# An antibody Fv against an HTH araC/xylS-type domain, mutation by mutation

The target is the HTH araC/xylS-type domain-containing protein from a candidate division KSB1 bacterium.

Target sequence: MPKQTAIAQAIGFLKANWLDGKSLKEIAHLHRVDAGNLVRAFRKQEGMTVKQFVDQKRKEHVLARLSDMKFLGYAIGAELGFANDLAFYRWVKRAFGVSFVELRARNSGDQKPGRSAKTIKE

Starting antibody Fv, heavy chain (HC) and light chain (LC), each numbered sequentially: VH: EVQLVESGGNLVQPGGSLRLSCEVSGFTFGNDIFSWVRQAPGQGLEWLSIIFGNGRTNYAESVKDRFTISRPDSKNTLYLQMNSLRAEDTGTYFCARISQSSSGLDVVWGQGTTVTVSS VL: DIQMTQSPSSLSASVGDRVTITCQASQDIFNYLNWYQQKPGKAPKLLIYGASNLHTGVSSKFSGSGSGTHFTLTISSLQPEDIATYYCQQMLYSASSFGGGTKVEIK

Structure prediction before any mutation:
């Protein structure tokens, strides 16, 4: 295979299979390309690092699932492959700037629980 | 309608092993979550283990390293492998299916299978 | 681990009485709480999910309320078919936990 074609295929695989948890080294090996070249080509083509890309996909997944996975606090994190529920909740706080329960309440799918209902505007 | 039927409960000696099965019938979705819960005689419910549609698992500390939940692909059977059994593992073991959508949550339970760990 | 403390452990009431069972979590679980009914010798049955949502097919005599750390299950008019043990369960963490149960009997 031409070198540029193999790198393009590796990038495509990475984008389609971001959830698999395969390392960049594994993907580079499977496509017989240099890992450093793959990293540079991905960044050039996508305008972001692989880590930034995966983080963005995780955020999109969380937002897409809030309405239909609202009765189990842990289900979304399990789909995303976090090692434990606390790791997922900490990541949500970092990624969105608010706690998971606050993020869910903001998306209007929640019952109106004892969350501070004092309509203090943000 | 989804139904769950547990089997494999038996009398075993301390230190022994046992594998429980949970047969799932009716419509199921690949993203359904399954769990094992036990109940000692005259006691409350104790959560033991959970398995997600992607195969990830979690365990109660009391059974971690001794029990293994599994759900082979394309099979309608959930398993609980129990090793190094102790007297305190005596009880009725239930499997449960947890499913959700934007319209609600459902939890369906089997009728249970009885495990007795005794000399 | 989240501790779920259920009270009372048992109660006895007359037919027609309003019965209230409480469940307290050791930390904030928002509204991630289920209530179950278990009749003697039977599997548990889901009554309430998300603290206050009535499960399909469950009688409206059952209602749930609360959030955070304090939750209640109410039976508006106790009948003989409601003799059972009732359990709460936190649904925030996948390492889940149940309350100790409340056995409900009729005088």
């Amino acid at each position: 295979m031409p070198k540029q074609t193999a790198i393009a295929q590796a990038i495509g695989f990475l984008k389609a299979n971001w959830l698999d948890g395969k390392s960049l080294k594994e993907i580079a090996h499977l496509h017989r390309v240099d890992a450093g070249n793959l990293v540079r080509a991905f960044r050039k083509q996508e305008g972001m690092t692989v880590k930034q890309f995966v983080d963005q996909k995780r955020k999109e997944h969380v937002l897409a699932r809030l309405s239909d996975m609202k009765f189990l606090g842990y289900a979304i994190g399990a789909e995303l492959g976090f090692a434990n529920d606390l790791a997922f909740y900490r990541w949500v706080k970092r990624a969105f700037g608010v706690s998971f329960v606050e993020l869910r309440a903001r998306n209007s799918g929640d019952q109106k629980p004892g969350r501070s209902a004092k309509t203090i505007k943000e | 309608e989804v139904q769950l039927v547990e089997s494999g409960g038996n009398l075993v000696q301390p230190g022994g092993s046992l594998r429980l099965s949970c047969e799932v019938s009716g419509f199921t979705f690949g993203n359904d979550i399954f769990s094992w819960v036990r109940q000692a005689p005259g006691q409350g419910l104790e959560w033991l283990s959970i398995i997600f549609g992607n195969g990830r698992t979690n365990y109660a500390e009391s059974v971690k390293d001794r029990f293994t939940i599994s759900r082979p692909d394309s099979k309608n059977t959930l398993y609980l492998q129990m090793n190094s059994l102790r007297a305190e593992d005596t009880g009725t073991y239930f499997c449960a299916r947890i499913s959700q959508s934007s319209s609600g949550l459902d939890v369906v339970w089997g009728q249970g299978t009885t495990v007795t760990v005794s000399s | 681990d989240i501790q779920m403390t259920q009270s009372p452990s048992s109660l006895s009431a007359s037919v027609g009485d309003r019965v209230t069972i409480t469940c307290q979590a050791s930390q904030d679980i928002f509204n991630y709480l289920n209530w179950y009914q278990q009749k003697p010798g039977k599997a548990p049955k889901l009554l309430i999910y998300g603290a206050s949502n009535l499960h399909t097919g469950v009688s409206s005599k059952f209602s749930g309320s609360g959030s955070g750390t304090h939750f209640t299950l109410t039976i508006s008019s106790l009948q003989p078919e409601d003799i059972a043990t009732y359990y709460c369960q936190q649904m925030l963490y996948s390492a889940s936990s149940f309350g100790g149960g409340t056995k409900v009997e009729i005088k």

Every structure and every ranking below is computed; no laboratory measurement of binding stands behind any of them.

## HC tryptophan in place of Ile33, HC glutamine in place of Ser102

The first variant changes HC CDR1 and HC CDR3 together, and it scores far below the starting design in the prediction, so the starting design remains the incumbent. Ile33 has only slight contact with target Leu72, Tyr74 and Ala75, and Ser102 only slight contact with target Ser67, Asp68 and Lys70. The model gives no reliable pose for the variant, so its new contacts can't be read. Both new side chains are much larger than the old ones, and crowding is a possible reason, but the pair doesn't show which mutation matters.

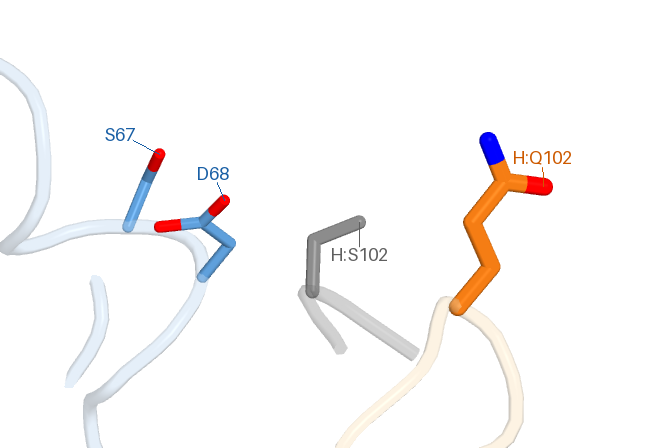
HC glutamine (orange) in place of Ser102 (gray), laid onto the earlier design's pose, with target Ser67 and Asp68 in blue. Throughout, dashed lines are the polar contacts of just the one model drawn; the description keeps to bonds found in a majority of the models.

## LC valine in place of Ser94

This single mutation in LC CDR3 is predicted to destabilize the complex strongly, and the incumbent stands. In the incumbent, Ser94 touches target Tyr74 and hydrogen-bonds to target Asp85 through both its backbone and its side chain. Valine is close to serine in size but has no polar group on its side chain, so the likely cost is the side-chain hydrogen bond to Asp85. The variant has no dependable pose in which to check this.

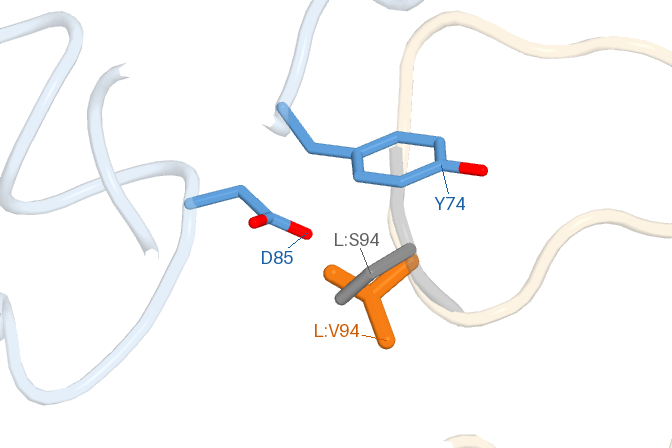
LC valine in place of Ser94, laid onto the earlier design's pose, with target Tyr74 and Asp85.

## HC leucine in place of Phe52

With leucine at this HC CDR2 position, the variant ranks higher than the starting design in the prediction and becomes the new incumbent. Phenylalanine and leucine touch the same two target residues, Tyr74 and Ala78. Around them, HC Asn54 now also touches target Ala78, and HC Arg56 touches target Asn84, while HC Ile98 loses target Leu72. One inference is that the smaller, still greasy side chain lets its CDR2 neighbors sit closer.

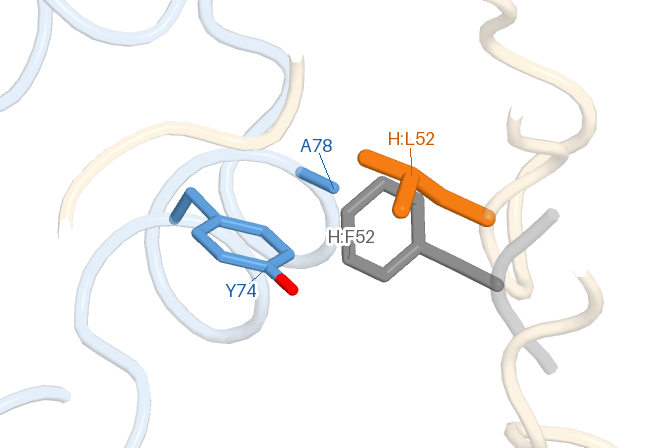
HC leucine in place of Phe52, with target Tyr74 and Ala78.

## HC alanine in place of Ser102, LC aspartate in place of Asn31

This pair, in HC CDR3 and LC CDR1, is predicted to stabilize the complex, and the variant is carried forward as the incumbent. Ala102, like Ser102, makes only slight contact, near target Ser67 and Asp68. LC Asn31 hydrogen-bonds to target Arg104 and Asp110; Asp31 instead forms a salt bridge with Arg104. Opposite charges suit each other there, which may explain the gain, though the two mutations are never separated.

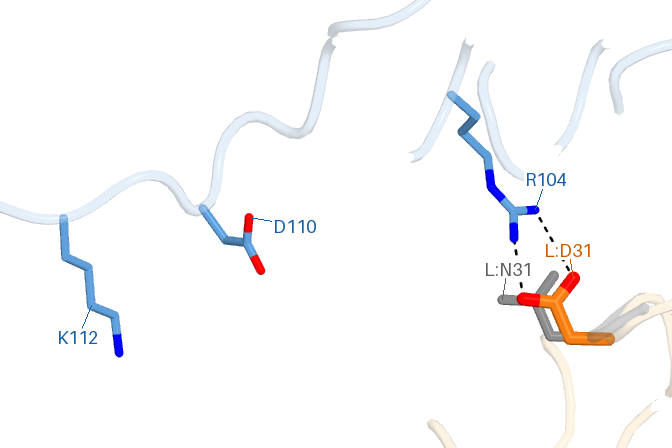
LC aspartate in place of Asn31, with target Arg104, Asp110 and Lys112.

## HC glutamine in place of Arg56, LC leucine in place of Tyr93

Changing HC CDR2 and LC CDR3 at once puts this variant far behind in the prediction, and the incumbent is kept. Arg56 forms a salt bridge with target Asp85, hydrogen-bonds to the backbone of target Phe82, and touches target Ala83 and Asn84. Tyr93 rests against target Asp85 and Tyr89. Glutamine has no charge to offer Asp85, and leucine has no aromatic ring or hydroxyl. Either loss could contribute, but the model settles on no trustworthy pose, and the pair can't be untangled.

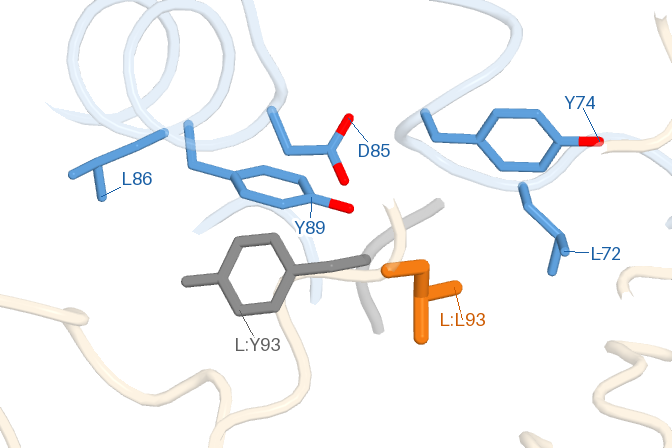
LC leucine in place of Tyr93, with target Leu72, Tyr74, Asp85, Leu86 and Tyr89.

## HC tryptophan in place of Gly104, LC glycine in place of Tyr93

Here too the prediction falls far below the incumbent, which doesn't change. Trp104, in HC CDR3, makes no more than the slight contact with target Phe71 that Gly104 already has. Gly93, in LC CDR3, gives up the contact with target Tyr89 and keeps only faint ones with Tyr74 and Asp85. HC Ala102 gains backbone hydrogen bonds to target Ser67 and Lys70, yet these don't rescue the score. Loss of the tyrosine side chain is a plausible cause, but the tryptophan can't be ruled out.

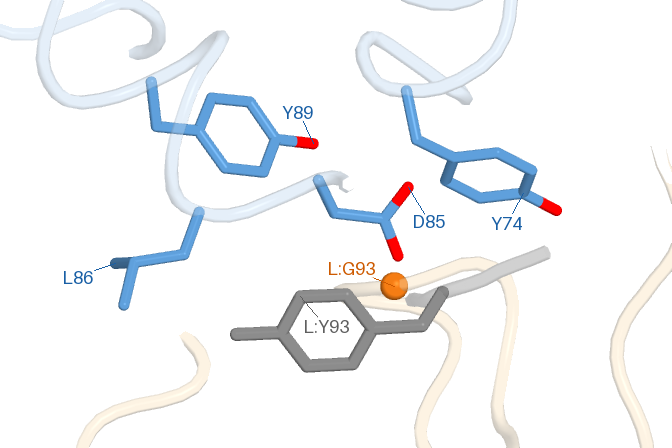
LC glycine in place of Tyr93, with target Tyr74, Asp85, Leu86 and Tyr89.

## LC tyrosine in place of Asp31, LC lysine in place of Leu92

This LC CDR1 and CDR3 pair ranks lower than the incumbent in the prediction and goes no further. Tyr31 touches target Val101 and Arg104 and hydrogen-bonds to Arg104, but it lacks the negative charge behind the salt bridge. Lys92 keeps its backbone hydrogen bond to target Tyr89 while its side chain loses contact with that residue. LC Tyr32 also loses its hydrogen bond to Arg104. The lost charge pairing may count for more than the new contacts, though the share of each mutation is unknown.

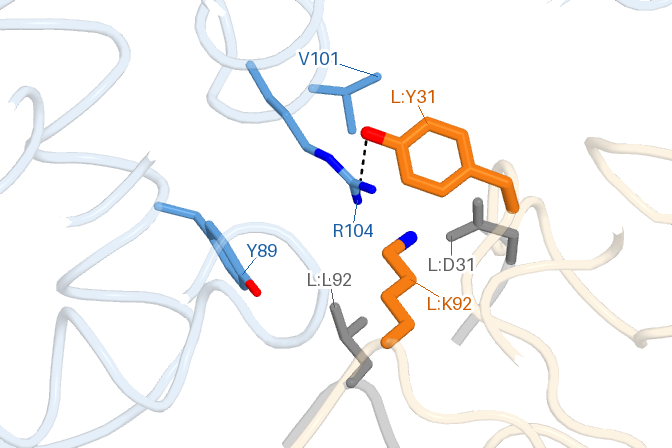
LC tyrosine in place of Asp31 and LC lysine in place of Leu92, with target Tyr89, Val101 and Arg104.

## HC glycine in place of Ser101, LC valine in place of Phe30

The variant comes out behind in the prediction, leaving the incumbent as it was. Gly101, in HC CDR3, retains a slight contact with target Asp68 but not the one with Phe71. Val30, in LC CDR1, still touches target Val101, as Phe30 does. HC Gln100 loses a hydrogen bond to the backbone of target Leu72, while HC Ile98 and LC Tyr32 gain contacts. Valine offers less surface than phenylalanine, but the contacts don't clearly explain the drop.

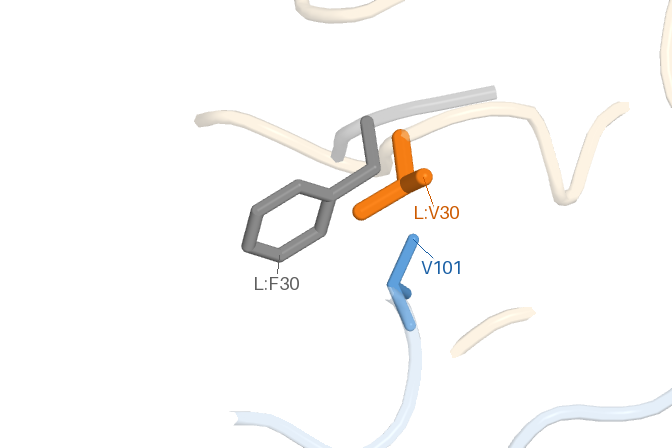
LC valine in place of Phe30, with target Val101.

## HC lysine in place of Leu52

Tested alone in HC CDR2, lysine is predicted to destabilize the complex, and Leu52 stays in the incumbent. Lys52 still touches target Tyr74 and Ala78 and adds a salt bridge with target Asp85. At the same time, HC Arg56 loses its own salt bridge with Asp85 and its contact with target Asn84. The new charge seems to replace an existing interaction, not add to it.

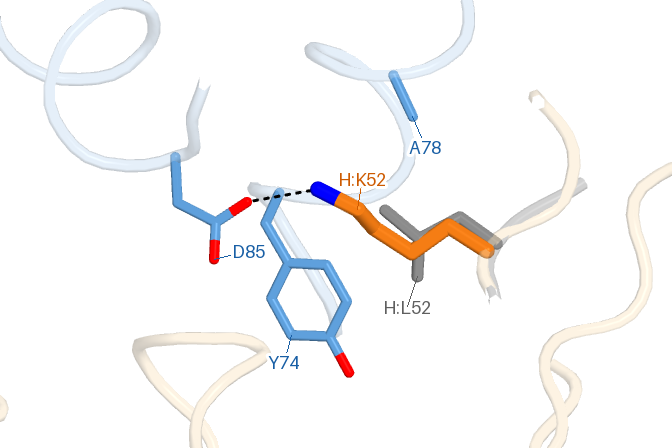
HC lysine in place of Leu52, with target Tyr74, Ala78 and Asp85.

## HC tryptophan in place of Arg56, LC isoleucine in place of Leu92

The prediction places this HC CDR2 and LC CDR3 pair below the incumbent, which carries on. Trp56 touches target Ala78, Asn84 and Asp85, but the salt bridge with Asp85 and the hydrogen bond to the backbone of Phe82 are gone. Ile92 keeps the backbone hydrogen bond to target Tyr89 and loses the side-chain contact. An uncharged ring can't replace arginine's charge beside an acid, a likely but not isolated reason.

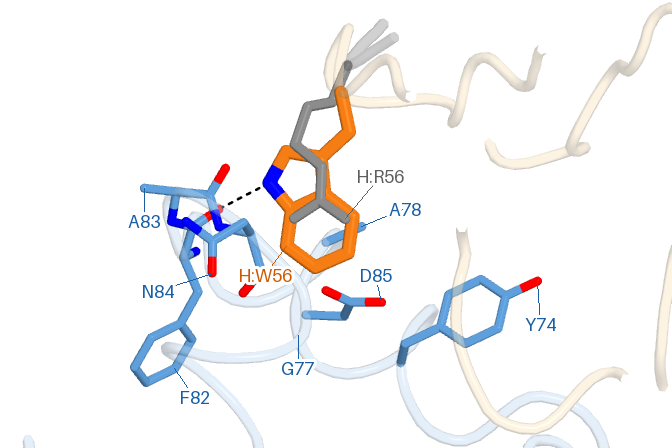
HC tryptophan in place of Arg56, with target Tyr74, Gly77, Ala78, Phe82, Ala83, Asn84 and Asp85.

## LC glutamate in place of Asn53

This LC CDR2 mutation leaves the predicted ranking about where it was, and the incumbent is retained. Asn53 has only a slight contact with target Phe71, and Glu53 has no steady contact with the target at all. With so little at stake, a near-even result is unsurprising.

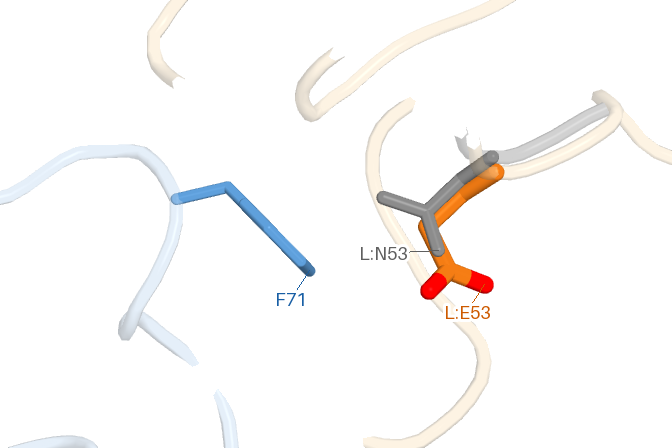
LC glutamate in place of Asn53, with target Phe71.

## HC valine in place of Gln100, LC tyrosine in place of Phe30

The variant scores level with the incumbent in the prediction and doesn't replace it. Gln100, in HC CDR3, touches target Met69 and Leu72 and hydrogen-bonds to the backbone of target Phe71 and Leu72. Val100 loses those hydrogen bonds but still touches Met69 and Leu72, and also Asp68. In LC CDR1, Tyr30 keeps the contact with target Val101. Retained nonpolar contact may offset the lost hydrogen bonds, although the paired mutations could also be masking each other.

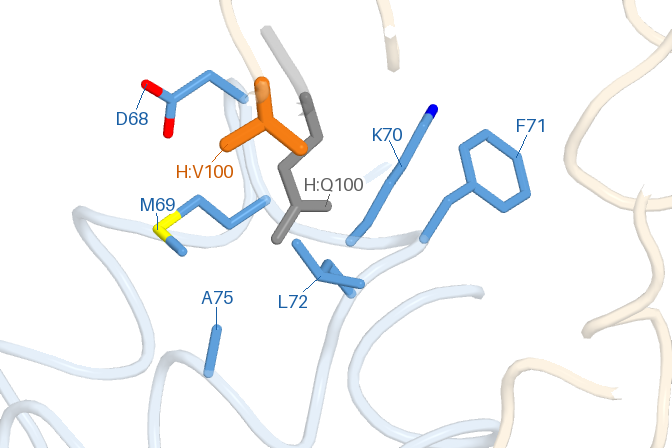
HC valine in place of Gln100, with target Asp68, Met69, Lys70, Phe71, Leu72 and Ala75.

## HC threonine in place of Ser101

Threonine at this HC CDR3 position makes essentially no difference to the predicted ranking, so the incumbent holds. Ser101 has slight contacts with target Asp68 and Phe71; Thr101 keeps only the one with Asp68. The two side chains are alike in polarity, and neither does much at the interface.

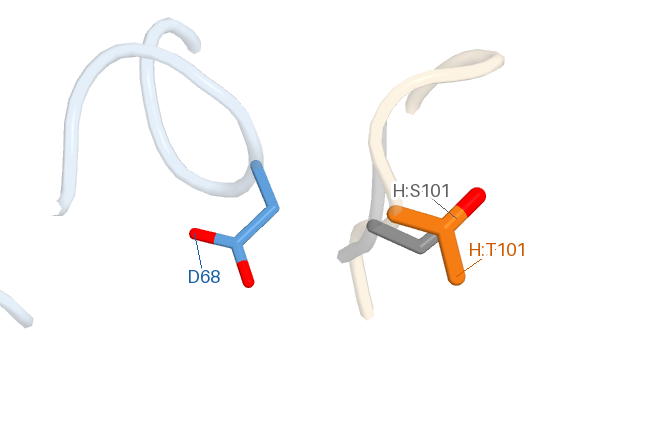
HC threonine in place of Ser101, with target Asp68.

## HC valine in place of Leu105

Another single HC CDR3 mutation, this one is also predicted to be about even with the incumbent, which remains in place. Leu105 touches target Phe71 and Leu72, while the shorter Val105 reaches only Phe71. Both side chains are nonpolar, which may be enough here.

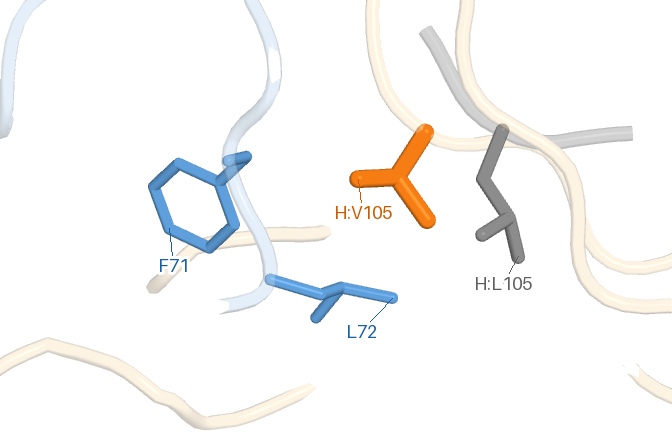
HC valine in place of Leu105, with target Phe71 and Leu72.

## HC tryptophan in place of Asn54, LC glutamate in place of Asp31

This pair, in HC CDR2 and LC CDR1, ranks far lower in the prediction, and the incumbent is unchanged. Asn54 touches target Ala78 and hydrogen-bonds to its backbone; Trp54 loses both and touches target Glu79 instead. Glu31 preserves the salt bridge with target Arg104. LC Phe30 picks up target Lys118, Thr119 and Ile120, without any predicted benefit. The contacts point toward the tryptophan as the problem, but no variant tests it alone.

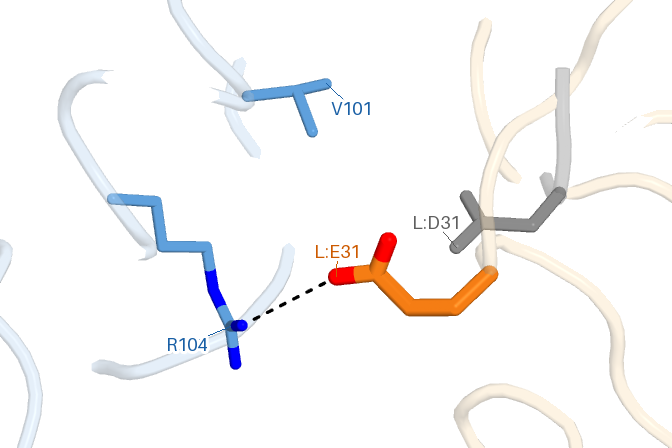
LC glutamate in place of Asp31, with target Val101 and Arg104.

## The overall best design

The best design carries HC Leu52, HC Ala102 and LC Asp31, and it ranks far above the starting design in the prediction. Its modelled interface is held with moderate confidence.

Final antibody Fv, heavy and light chains: VH: EVQLVESGGNLVQPGGSLRLSCEVSGFTFGNDIFSWVRQAPGQGLEWLSIILGNGRTNYAESVKDRFTISRPDSKNTLYLQMNSLRAEDTGTYFCARISQSASGLDVVWGQGTTVTVSS VL: DIQMTQSPSSLSASVGDRVTITCQASQDIFDYLNWYQQKPGKAPKLLIYGASNLHTGVSSKFSGSGSGTHFTLTISSLQPEDIATYYCQQMLYSASSFGGGTKVEIK

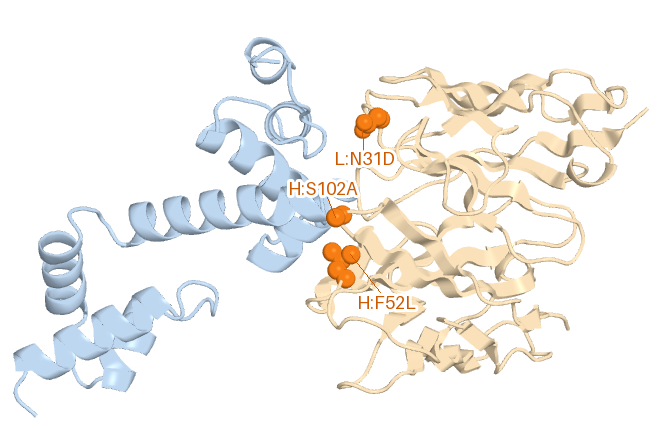
The whole final complex, with the target in pale blue, the binder in pale orange, and the side chains that differ from the start as orange spheres.

## What this target wants from a binder

The predictions favor a compact, nonpolar side chain at HC52, against target Tyr74 and Ala78: leucine ranks above both phenylalanine and lysine, each compared singly. They also favor serine at LC94, beside target Asp85, where valine alone is costly.

Other preferences are less certain because mutations came in pairs. Arginine at HC56 suits the acidic Asp85, and both variants that replace it rank lower. Tyrosine at LC93 looks valuable beside Asp85 and Tyr89, since both variants without it fall far behind. Asparagine at HC54 is worth keeping for its hydrogen bond to the backbone of Ala78. At LC31, aspartate pairs with target Arg104; glutamate keeps that salt bridge, but its only trial is clouded by the HC54 change. Leucine at LC92 touches Tyr89, and both pairs that replace it rank lower.

Some positions look forgiving: LC53 accepts glutamate, HC101 threonine and HC105 valine with little predicted change. Valine at HC100 and tyrosine at LC30 are tolerated together. What to avoid, as far as these predictions go, is removing charge or hydrogen bonding next to Asp85, or adding a charge at HC52 that competes for it. Tryptophan at HC33, HC54 or HC104 also calls for caution, since each appears only in a pair that ranks far lower.